# Nanobody variants against a Bacillus tetratricopeptide repeat protein

Target, a tetratricopeptide repeat protein from Bacillus: MKDEYMTPITYYIRAERQFPGISVSIEKAEFQFKMAEVYYHMKMTIVSMYFAERAYNIYKKYELYSVRLIQCHFVIAGNYDDLENHEKALPHLNQALRGA

Starting nanobody (both chains are numbered sequentially): EVQLQASGGGFVQPGGSLRLSCAASGAIFSESVGGWFRQAPGKEREFVSAIRTGRGTTHYYADSVKGRFTISRDNSKNTVYLQMNSLRAEDTATYYCAWLLAGPGFRLSVYWGQGTQVTVSS

Modelled complex:
């Protein structure tokens, strides 16, 4: 059910009225998520996880990007798996399965 | 569109074994997770086991099933299997399979099967 979404400008305007300064925070989170993705594919797990956790915290604070929260869980789980910490990976994987 | 077909449930005595399978048809991405959840009457659906492939292979188990259940995957058939040994009455539940597919940009899609009943009773 991803057929209906706000246009970027409408989403941006509505968010700024409700949470002043949110657009700067969202731009930061999108950059951090992109870096998490890049380092994930490069197998630079600690760097990827650092960015994913920071992006996650911004997205969670504003509750405007539930899909991104789920994507952050998936990335964090994969990074924990690379560190062979499957116990810590599992809660994130579970959240991705339940939320996606 | 991915469709899931779960099978292998049934009635078994305590200490017995069953093997569940979940075949996925349709497009499968290089990174995916296949797994099982279960739900007993009056309880919330709970995680049982999952297998992640594509980045490497990782097997996950809930504490309640470790050492008794084994998850595996046949990539040529796009099928995930759950071998359930040493079954107990508390394993009685409807077992649901799920597949999580990770596409480009981590576009995630999750698919659920209809469920298969497992009943463990004397």
């Amino acid at each position: 059910m991803k057929d209906e979404y706000m246009t970027p400008i409408t989403y941006y305007i509505r968010a700024e009225r409700q949470f002043p300064g949110i657009s700067v925070s969202i731009e930061k989170a999108e950059f951090q998520f992109k870096m998490a993705e890049v380092y994930y594919h490069m197998k630079m797990t600690i760097v990827s996880m650092y960015f994913a956790e920071r992006a996650y915290n911004i997205y969670k604070k504003y509750e405007l990007y539930s899909v991104r929260l789920i994507q952050c869980h998936f990335v964090i789980a994969g990074n924990y798996d690379d560190l062979e910490n499957h116990e810590k990976a599992l809660p994130h994987l579970n959240q991705a399965l339940r939320g996606a | 569109e991915v469709q899931l077909q779960a099978s292998g449930g049934g009635f078994v005595q305590p200490g017995g074994s069953l093997r569940l399978s979940c075949a996925a048809s349709g497009a499968i991405f290089s990174e995916s997770v296949g797994g099982w959840f279960r739900q007993a009457p009056g309880k919330e659906r709970e995680f049982v086991s999952a297998i992640r492939t594509g980045r490497g292979t990782t097997h996950y188990y809930a504490d309640s099933v470790k050492g008794r259940f084994t998850i595996s995957r046949d990539n040529s058939k796009n099928t995930v299997y759950l071998q359930m040994n040493s079954l107990r009455a508390e394993d009685t539940a409807t077992y649901y399979c799920a597949w999580l597919l990770a596409g480009p940009g981590f576009r995630l899609s999750v698919y659920w099967g209809q469920g298969t009943q497992v009943t463990v009773s004397s």

All structures and binding effects described here were computed, and none was measured experimentally.

## 1. Thr57→Val

Predicted affinity for the target after Thr57→Val was essentially unchanged. Neither side chain at this CDR2 position made steady contact with the target. The starting nanobody remained the parent.

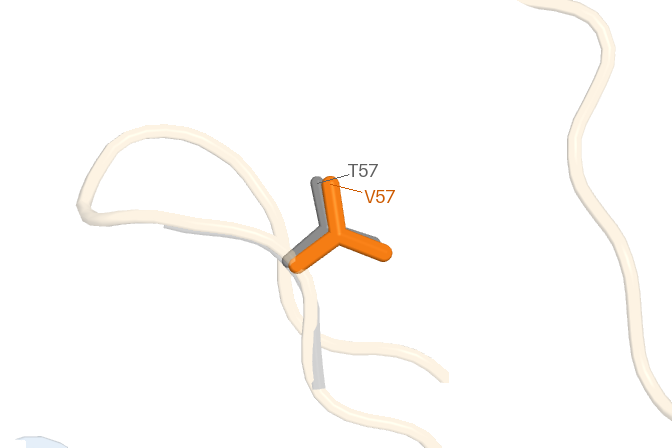
Thr57→Val, with the old side chain gray and the new one orange; target residues, blue in the close-ups, are too distant to appear here. Here and below, any dashes link polar atoms that lie close in one sampled model; the description keeps to bonds found in a majority of the models.

## 2. Arg52→Val

With Arg52→Val, the complex was predicted to be much less stable. In the parent, this CDR2 arginine hydrogen-bonded to target Tyr40 and lay against target Phe74. Valine is short and cannot form that bond, which may explain why the variant could not be placed reliably.

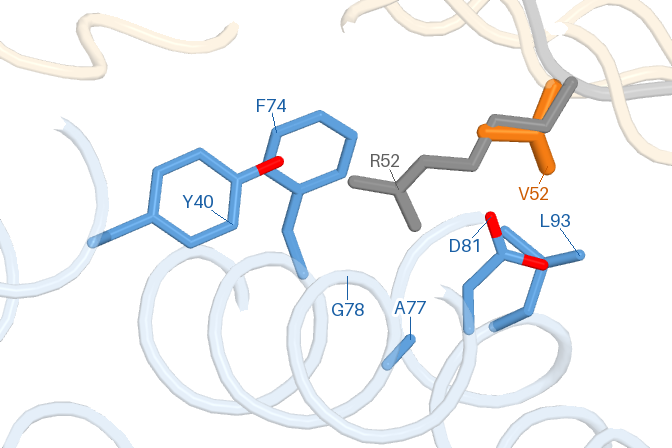
Arg52→Val near target Tyr40, Phe74 and Asp81.

## 3. Val33→Met + Thr58→Ile + Leu108→Phe

After Val33→Met + Thr58→Ile + Leu108→Phe, predicted affinity was far lower. Val33 (CDR1) had contacted target Leu93, Thr58 (CDR2) target Asp81 and His86, and Leu108 (CDR3) target Ile70, Gln71 and Phe74. All the replacements were larger, so crowding was possible, but the binding geometry was uncertain and no single change could be blamed.

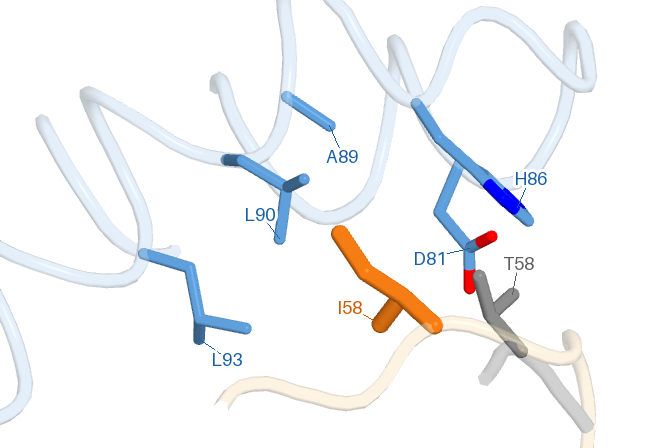
Thr58→Ile near target Asp81 and His86.

## 4. Arg52→Tyr + Leu100→Asn + Leu108→Phe

Modelled affinity after Arg52→Tyr + Leu100→Asn + Leu108→Phe was sharply reduced. All three original residues touched target Phe74, and Leu100 (CDR3) also met target Ala96 and Leu97. Rigid rings and a polar amide may have suited this hydrophobic patch poorly, although no dependable model of the complex emerged.

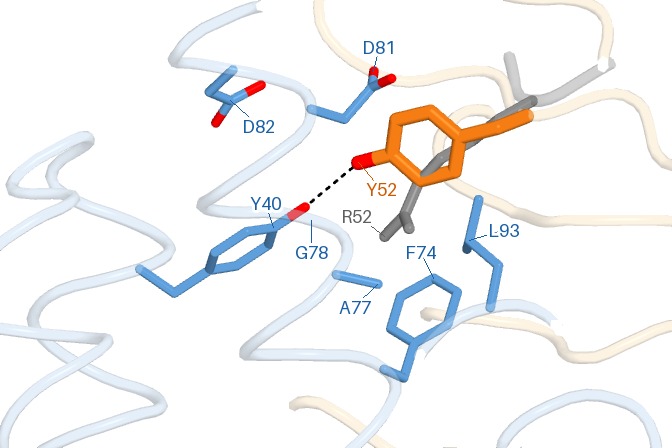
Arg52→Tyr near target Tyr40, Phe74 and Asp81.

## 5. Val110→Pro

A binder carrying Val110→Pro was predicted to form about as stable a complex as the parent. At this CDR3 position, proline kept valine's contact with target Ala100 but lost target Leu97. Possibly in compensation, framework Phe47 reached target Asn94, and binder Arg52 hydrogen-bonded to the backbone of target Phe74. The change was not retained.

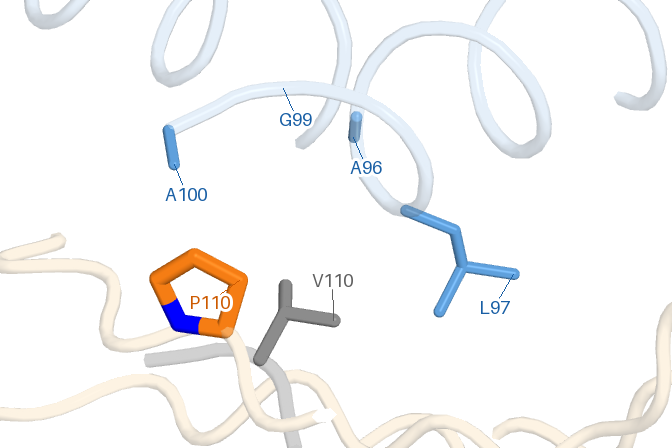
Val110→Pro beside target Leu97 and Ala100.

## 6. Thr58→Ile + Leu100→Lys + Phe106→Asp

After Thr58→Ile + Leu100→Lys + Phe106→Asp, computed affinity was much lower. Phe106 (CDR3) had nestled among target Phe33, Glu37, Tyr40, His41, Gln71, Phe74 and Val75. Burying charges in place of Phe106 and Leu100 would be costly, especially an aspartate near target Glu37. The variant's placement was unreliable, however, and the changes were not separated.

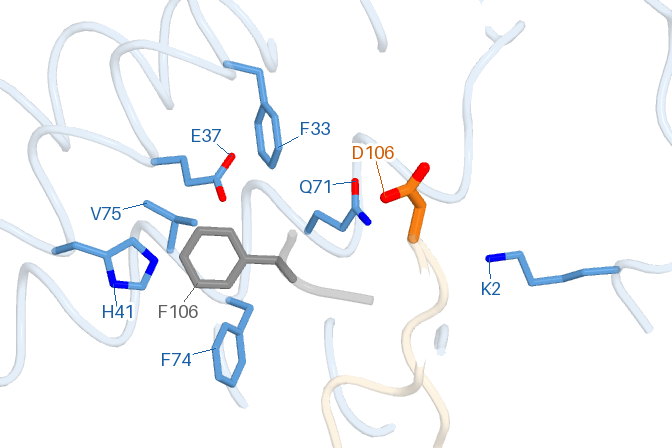
Phe106→Asp, with the variant overlaid on the parent's pose, near target Phe33, Glu37 and Phe74.

## 7. Val110→Thr

Predicted affinity after Val110→Thr was improved. Valine had rested on target Leu97 and Ala100, whereas threonine only grazed target Ala96 and Leu97; binder Phe47 gained contact with target Asn94. Threonine adds a hydroxyl to a similar shape, but the contacts did not clearly explain the gain. This design became the parent.

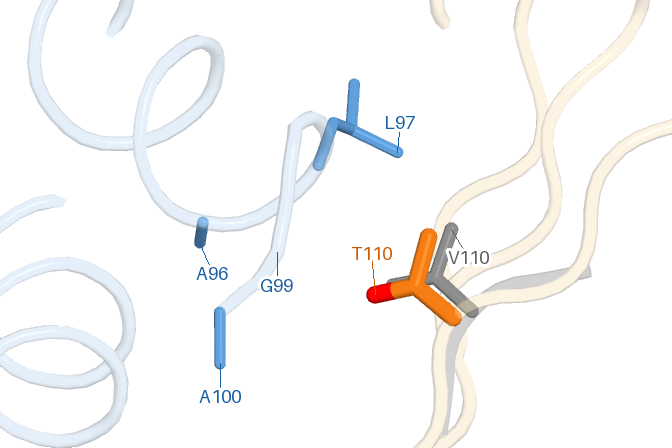
Val110→Thr beside target Ala96, Leu97 and Ala100.

## 8. Leu100→Ser + Arg107→Thr + Leu108→Ile

With Leu100→Ser + Arg107→Thr + Leu108→Ile in CDR3, the complex was expected to be far less stable. Arg107 had only brushed target Gln71, while both leucines lay against target Phe74. Shrinking one leucine and moving the branch point of the other plausibly disturbed that packing, though no trustworthy arrangement was obtained.

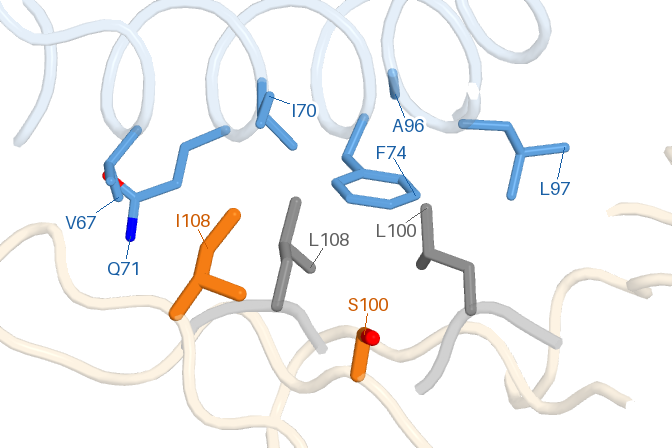
Leu100→Ser and Leu108→Ile near target Ile70, Gln71, Phe74 and Ala96.

## 9. Ser109→Arg

After Ser109→Arg, predicted affinity was higher. The CDR3 serine had no steady target contact, and arginine only skimmed target Ala100. However, neighboring Thr110 now packed against target Leu97 and hydrogen-bonded to its backbone, suggesting an indirect benefit that outweighed the lost packing of binder Glu31 on target Tyr40. The change was carried forward.

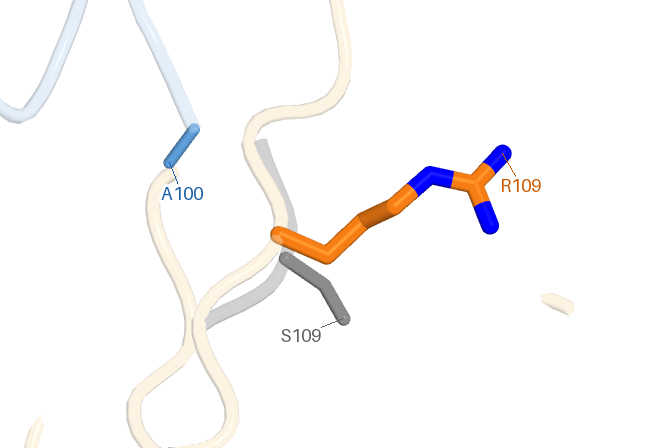
Ser109→Arg beside target Ala100.

## 10. Glu31→Met + Arg55→Ser + Arg109→Trp

Computed affinity after Glu31→Met + Arg55→Ser + Arg109→Trp was greatly reduced. Glu31 (CDR1) had hydrogen-bonded to target Tyr40 and touched target Phe74. Arg55 (CDR2) had bonded to the backbone of target Tyr40 and formed a salt bridge with target Asp82. Met31 and Trp109 made no steady contact, Ser55 scarcely reached Asp82, and binder Thr110 lost its bond to target Leu97. These polar losses probably acted together.

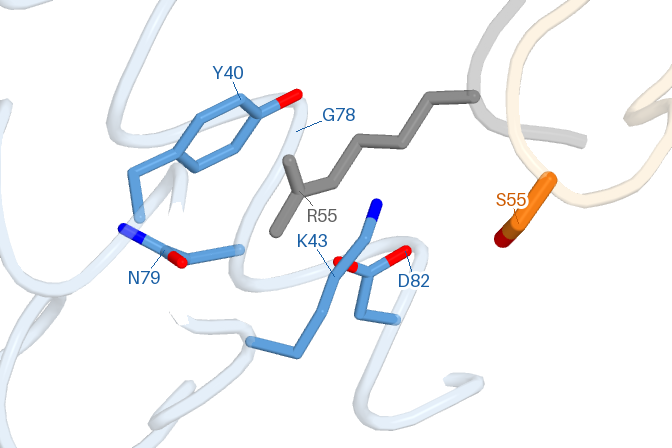
Arg55→Ser near target Tyr40, Lys43 and Asp82.

## 11. Thr57→Val

With Thr57→Val in the current parent, the complex was predicted to be about as stable as before. Position 57 again stayed clear of the target, and binder Arg52 lost contact with target Phe74 at no evident cost. The parent was kept.

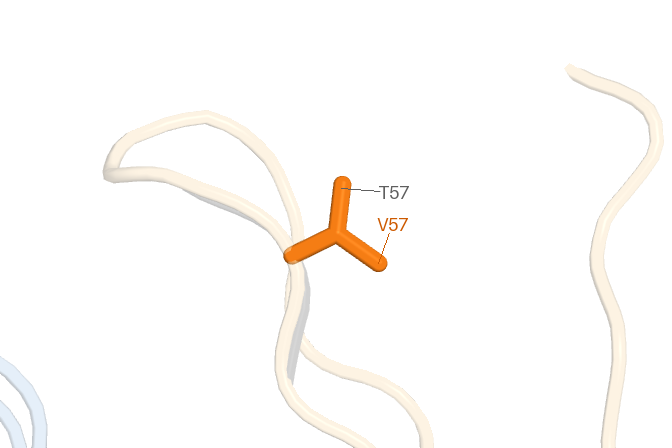
Thr57→Val, with no target residue near enough to be drawn.

## 12. Phe106→Asn + Leu108→Phe + Thr110→Val

After Phe106→Asn + Leu108→Phe + Thr110→Val, modelled affinity was far lower. Asn106 held none of phenylalanine's contacts, including its backbone bond to target Gln71. Phe108 kept target Gln71 and Phe74 but lost Ile70, and Val110 lost threonine's hydrogen bonds to the target backbone. Vacating the site around target Phe33 probably contributed, but its share was not isolated.

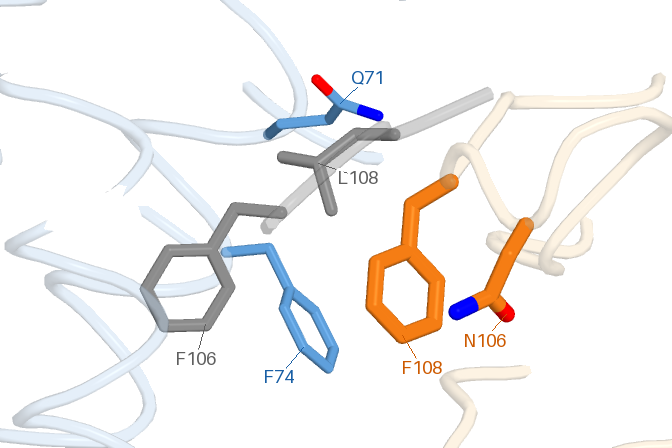
Phe106→Asn and Leu108→Phe near target Gln71 and Phe74, with the parent overlaid on the new pose.

## 13. Arg52→Leu

Predicted affinity after Arg52→Leu was strongly reduced. Leucine touched target Phe74 and Asp81 but could not reproduce arginine's hydrogen bond to target Tyr40 or its salt bridge, in this parent, with Asp81. Binder Glu31 also lost its bond to Tyr40. A new bond from binder Thr58 to Asp81 apparently did not compensate.

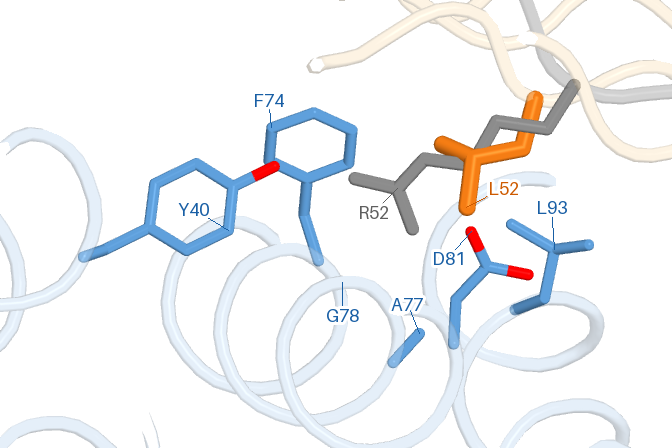
Arg52→Leu near target Tyr40, Phe74 and Asp81.

## 14. Thr57→Val + Leu101→Asn + Phe106→Leu

With Thr57→Val + Leu101→Asn + Phe106→Leu, the complex was predicted to be more stable. Positions 57 and 101 (CDR3) made no steady target contact before or after. Leu106 kept target Phe33, Glu37, Tyr40 and Phe74 and the backbone bond to Gln71, while giving up His41 and Val75, so a smaller hydrophobe evidently sufficed. Binder Glu31 regained packing on target Tyr40, and binder Arg55 no longer had its charge close to that of target Lys43. Thr57→Val alone had been neutral, but the gain could not be assigned to one change. All three were carried forward.

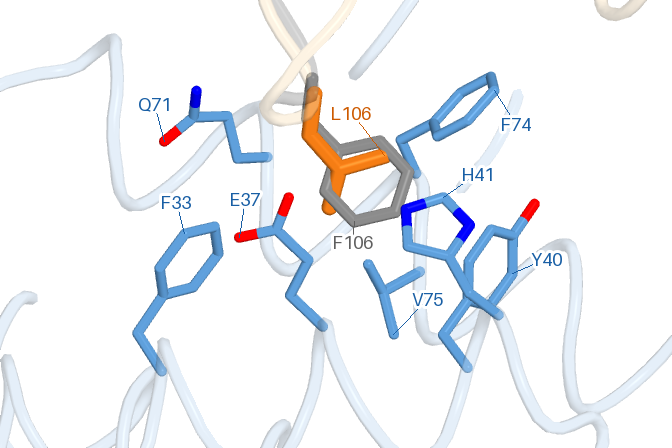
Phe106→Leu among target Phe33, Glu37, Tyr40 and Phe74.

## 15. Arg52→Leu

After Arg52→Leu in the new parent, predicted affinity was lower. Leucine touched only target Asp81, forfeiting the salt bridge and the contacts with target Tyr40 and Phe74. Framework Tyr60 gained target His86 and Ala89, but added packing again seemed an inadequate substitute for arginine's polar bonds.

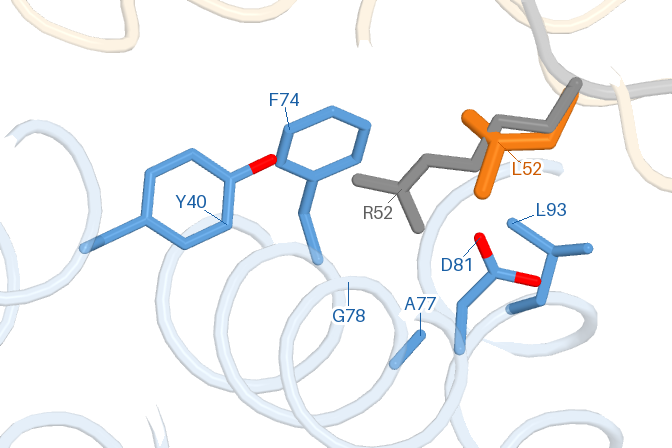
Arg52→Leu in the new parent, near target Tyr40, Phe74 and Asp81.

## 16. Glu31→Val

Computed affinity after Glu31→Val was greatly reduced. Valine still touched target Phe74 but lost both the hydrogen bond and the packing with target Tyr40, and binder Thr110 slipped off target Ala100. Position 31 thus appeared to need a side chain able to reach and bond with the tyrosine.

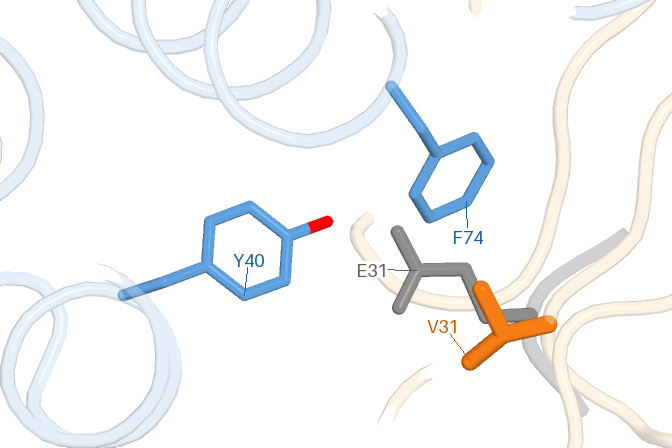
Glu31→Val beside target Tyr40 and Phe74.

## 17. Leu100→Tyr

With Leu100→Tyr, the complex was expected to be much less stable. Tyrosine kept target Phe74 and reached Ile70 but left Ala96 and Leu97. Binder Leu108 simultaneously lost target Ile70 and Phe74, suggesting that the larger ring displaced its neighbor.

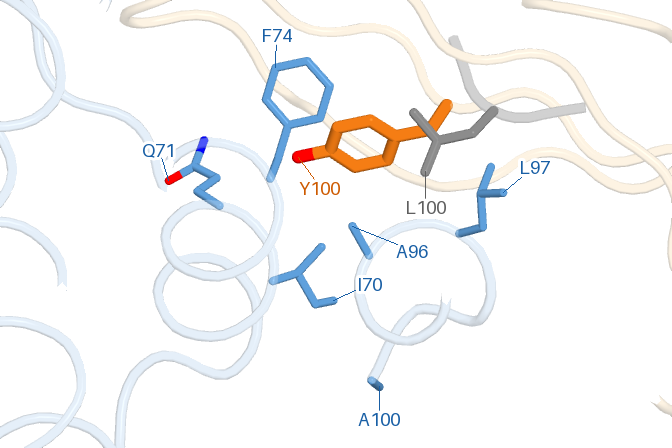
Leu100→Tyr among target Ile70, Phe74, Ala96 and Leu97.

## 18. Arg52→Leu + Thr53→Ser + Pro104→Glu

After Arg52→Leu + Thr53→Ser + Pro104→Glu, predicted affinity was far lower. Positions 53 (CDR2) and 104 (CDR3) had no steady target contact in either design. Leu52 again touched only target Asp81, and binder Glu31 lost target Tyr40 and Phe74. Arg52→Leu alone had cost less in this parent, so the other changes may have added to the loss by altering loop shape.

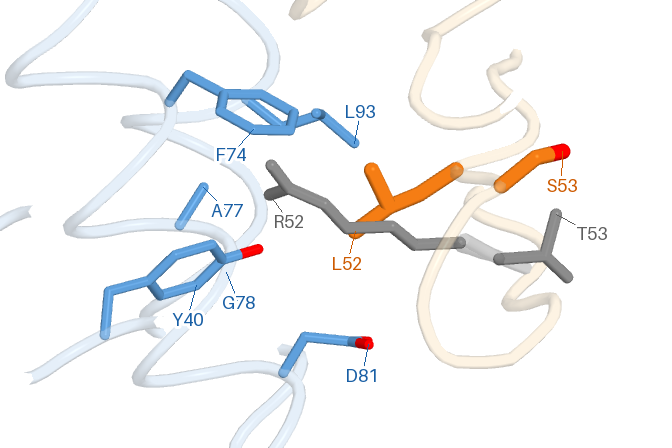
Arg52→Leu and Thr53→Ser near target Tyr40, Phe74 and Asp81.

## Final design and target preferences

Design 14 was the best overall, carrying Thr57→Val + Leu101→Asn + Phe106→Leu + Ser109→Arg + Val110→Thr. It was predicted to bind far better than the starting nanobody, with a confidently modelled interface.

Final sequence: EVQLQASGGGFVQPGGSLRLSCAASGAIFSESVGGWFRQAPGKEREFVSAIRTGRGVTHYYADSVKGRFTISRDNSKNTVYLQMNSLRAEDTATYYCAWLNAGPGLRLRTYWGQGTQVTVSS

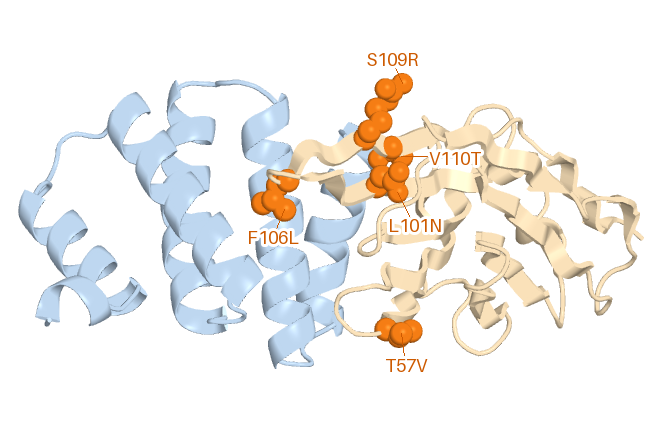
The final complex, with the target pale blue, the binder pale orange and the changed side chains as orange spheres.

The predictions favored a polar network around target Tyr40, Asp81 and Asp82, formed by binder Glu31, Arg52, Arg55 and Tyr60. Beside it, they favored moderately sized hydrophobes around target Phe74: leucine at binder positions 100 and 108, and leucine or phenylalanine at 106. Binder Val33, Phe37 and Phe47, present from the start, covered target Leu90, Leu93 and Leu97. Near the target's C-terminus, threonine was preferred at binder position 110, where it bonded to the backbone of target Leu97 once Arg109 was present.

The predictions disfavored hydrophobic replacements for binder Glu31 or Arg52 and a bulky ring at position 100. Polar or charged residues at 100 or 106, and phenylalanine at 108, also appeared best avoided, although these were tested only alongside other changes.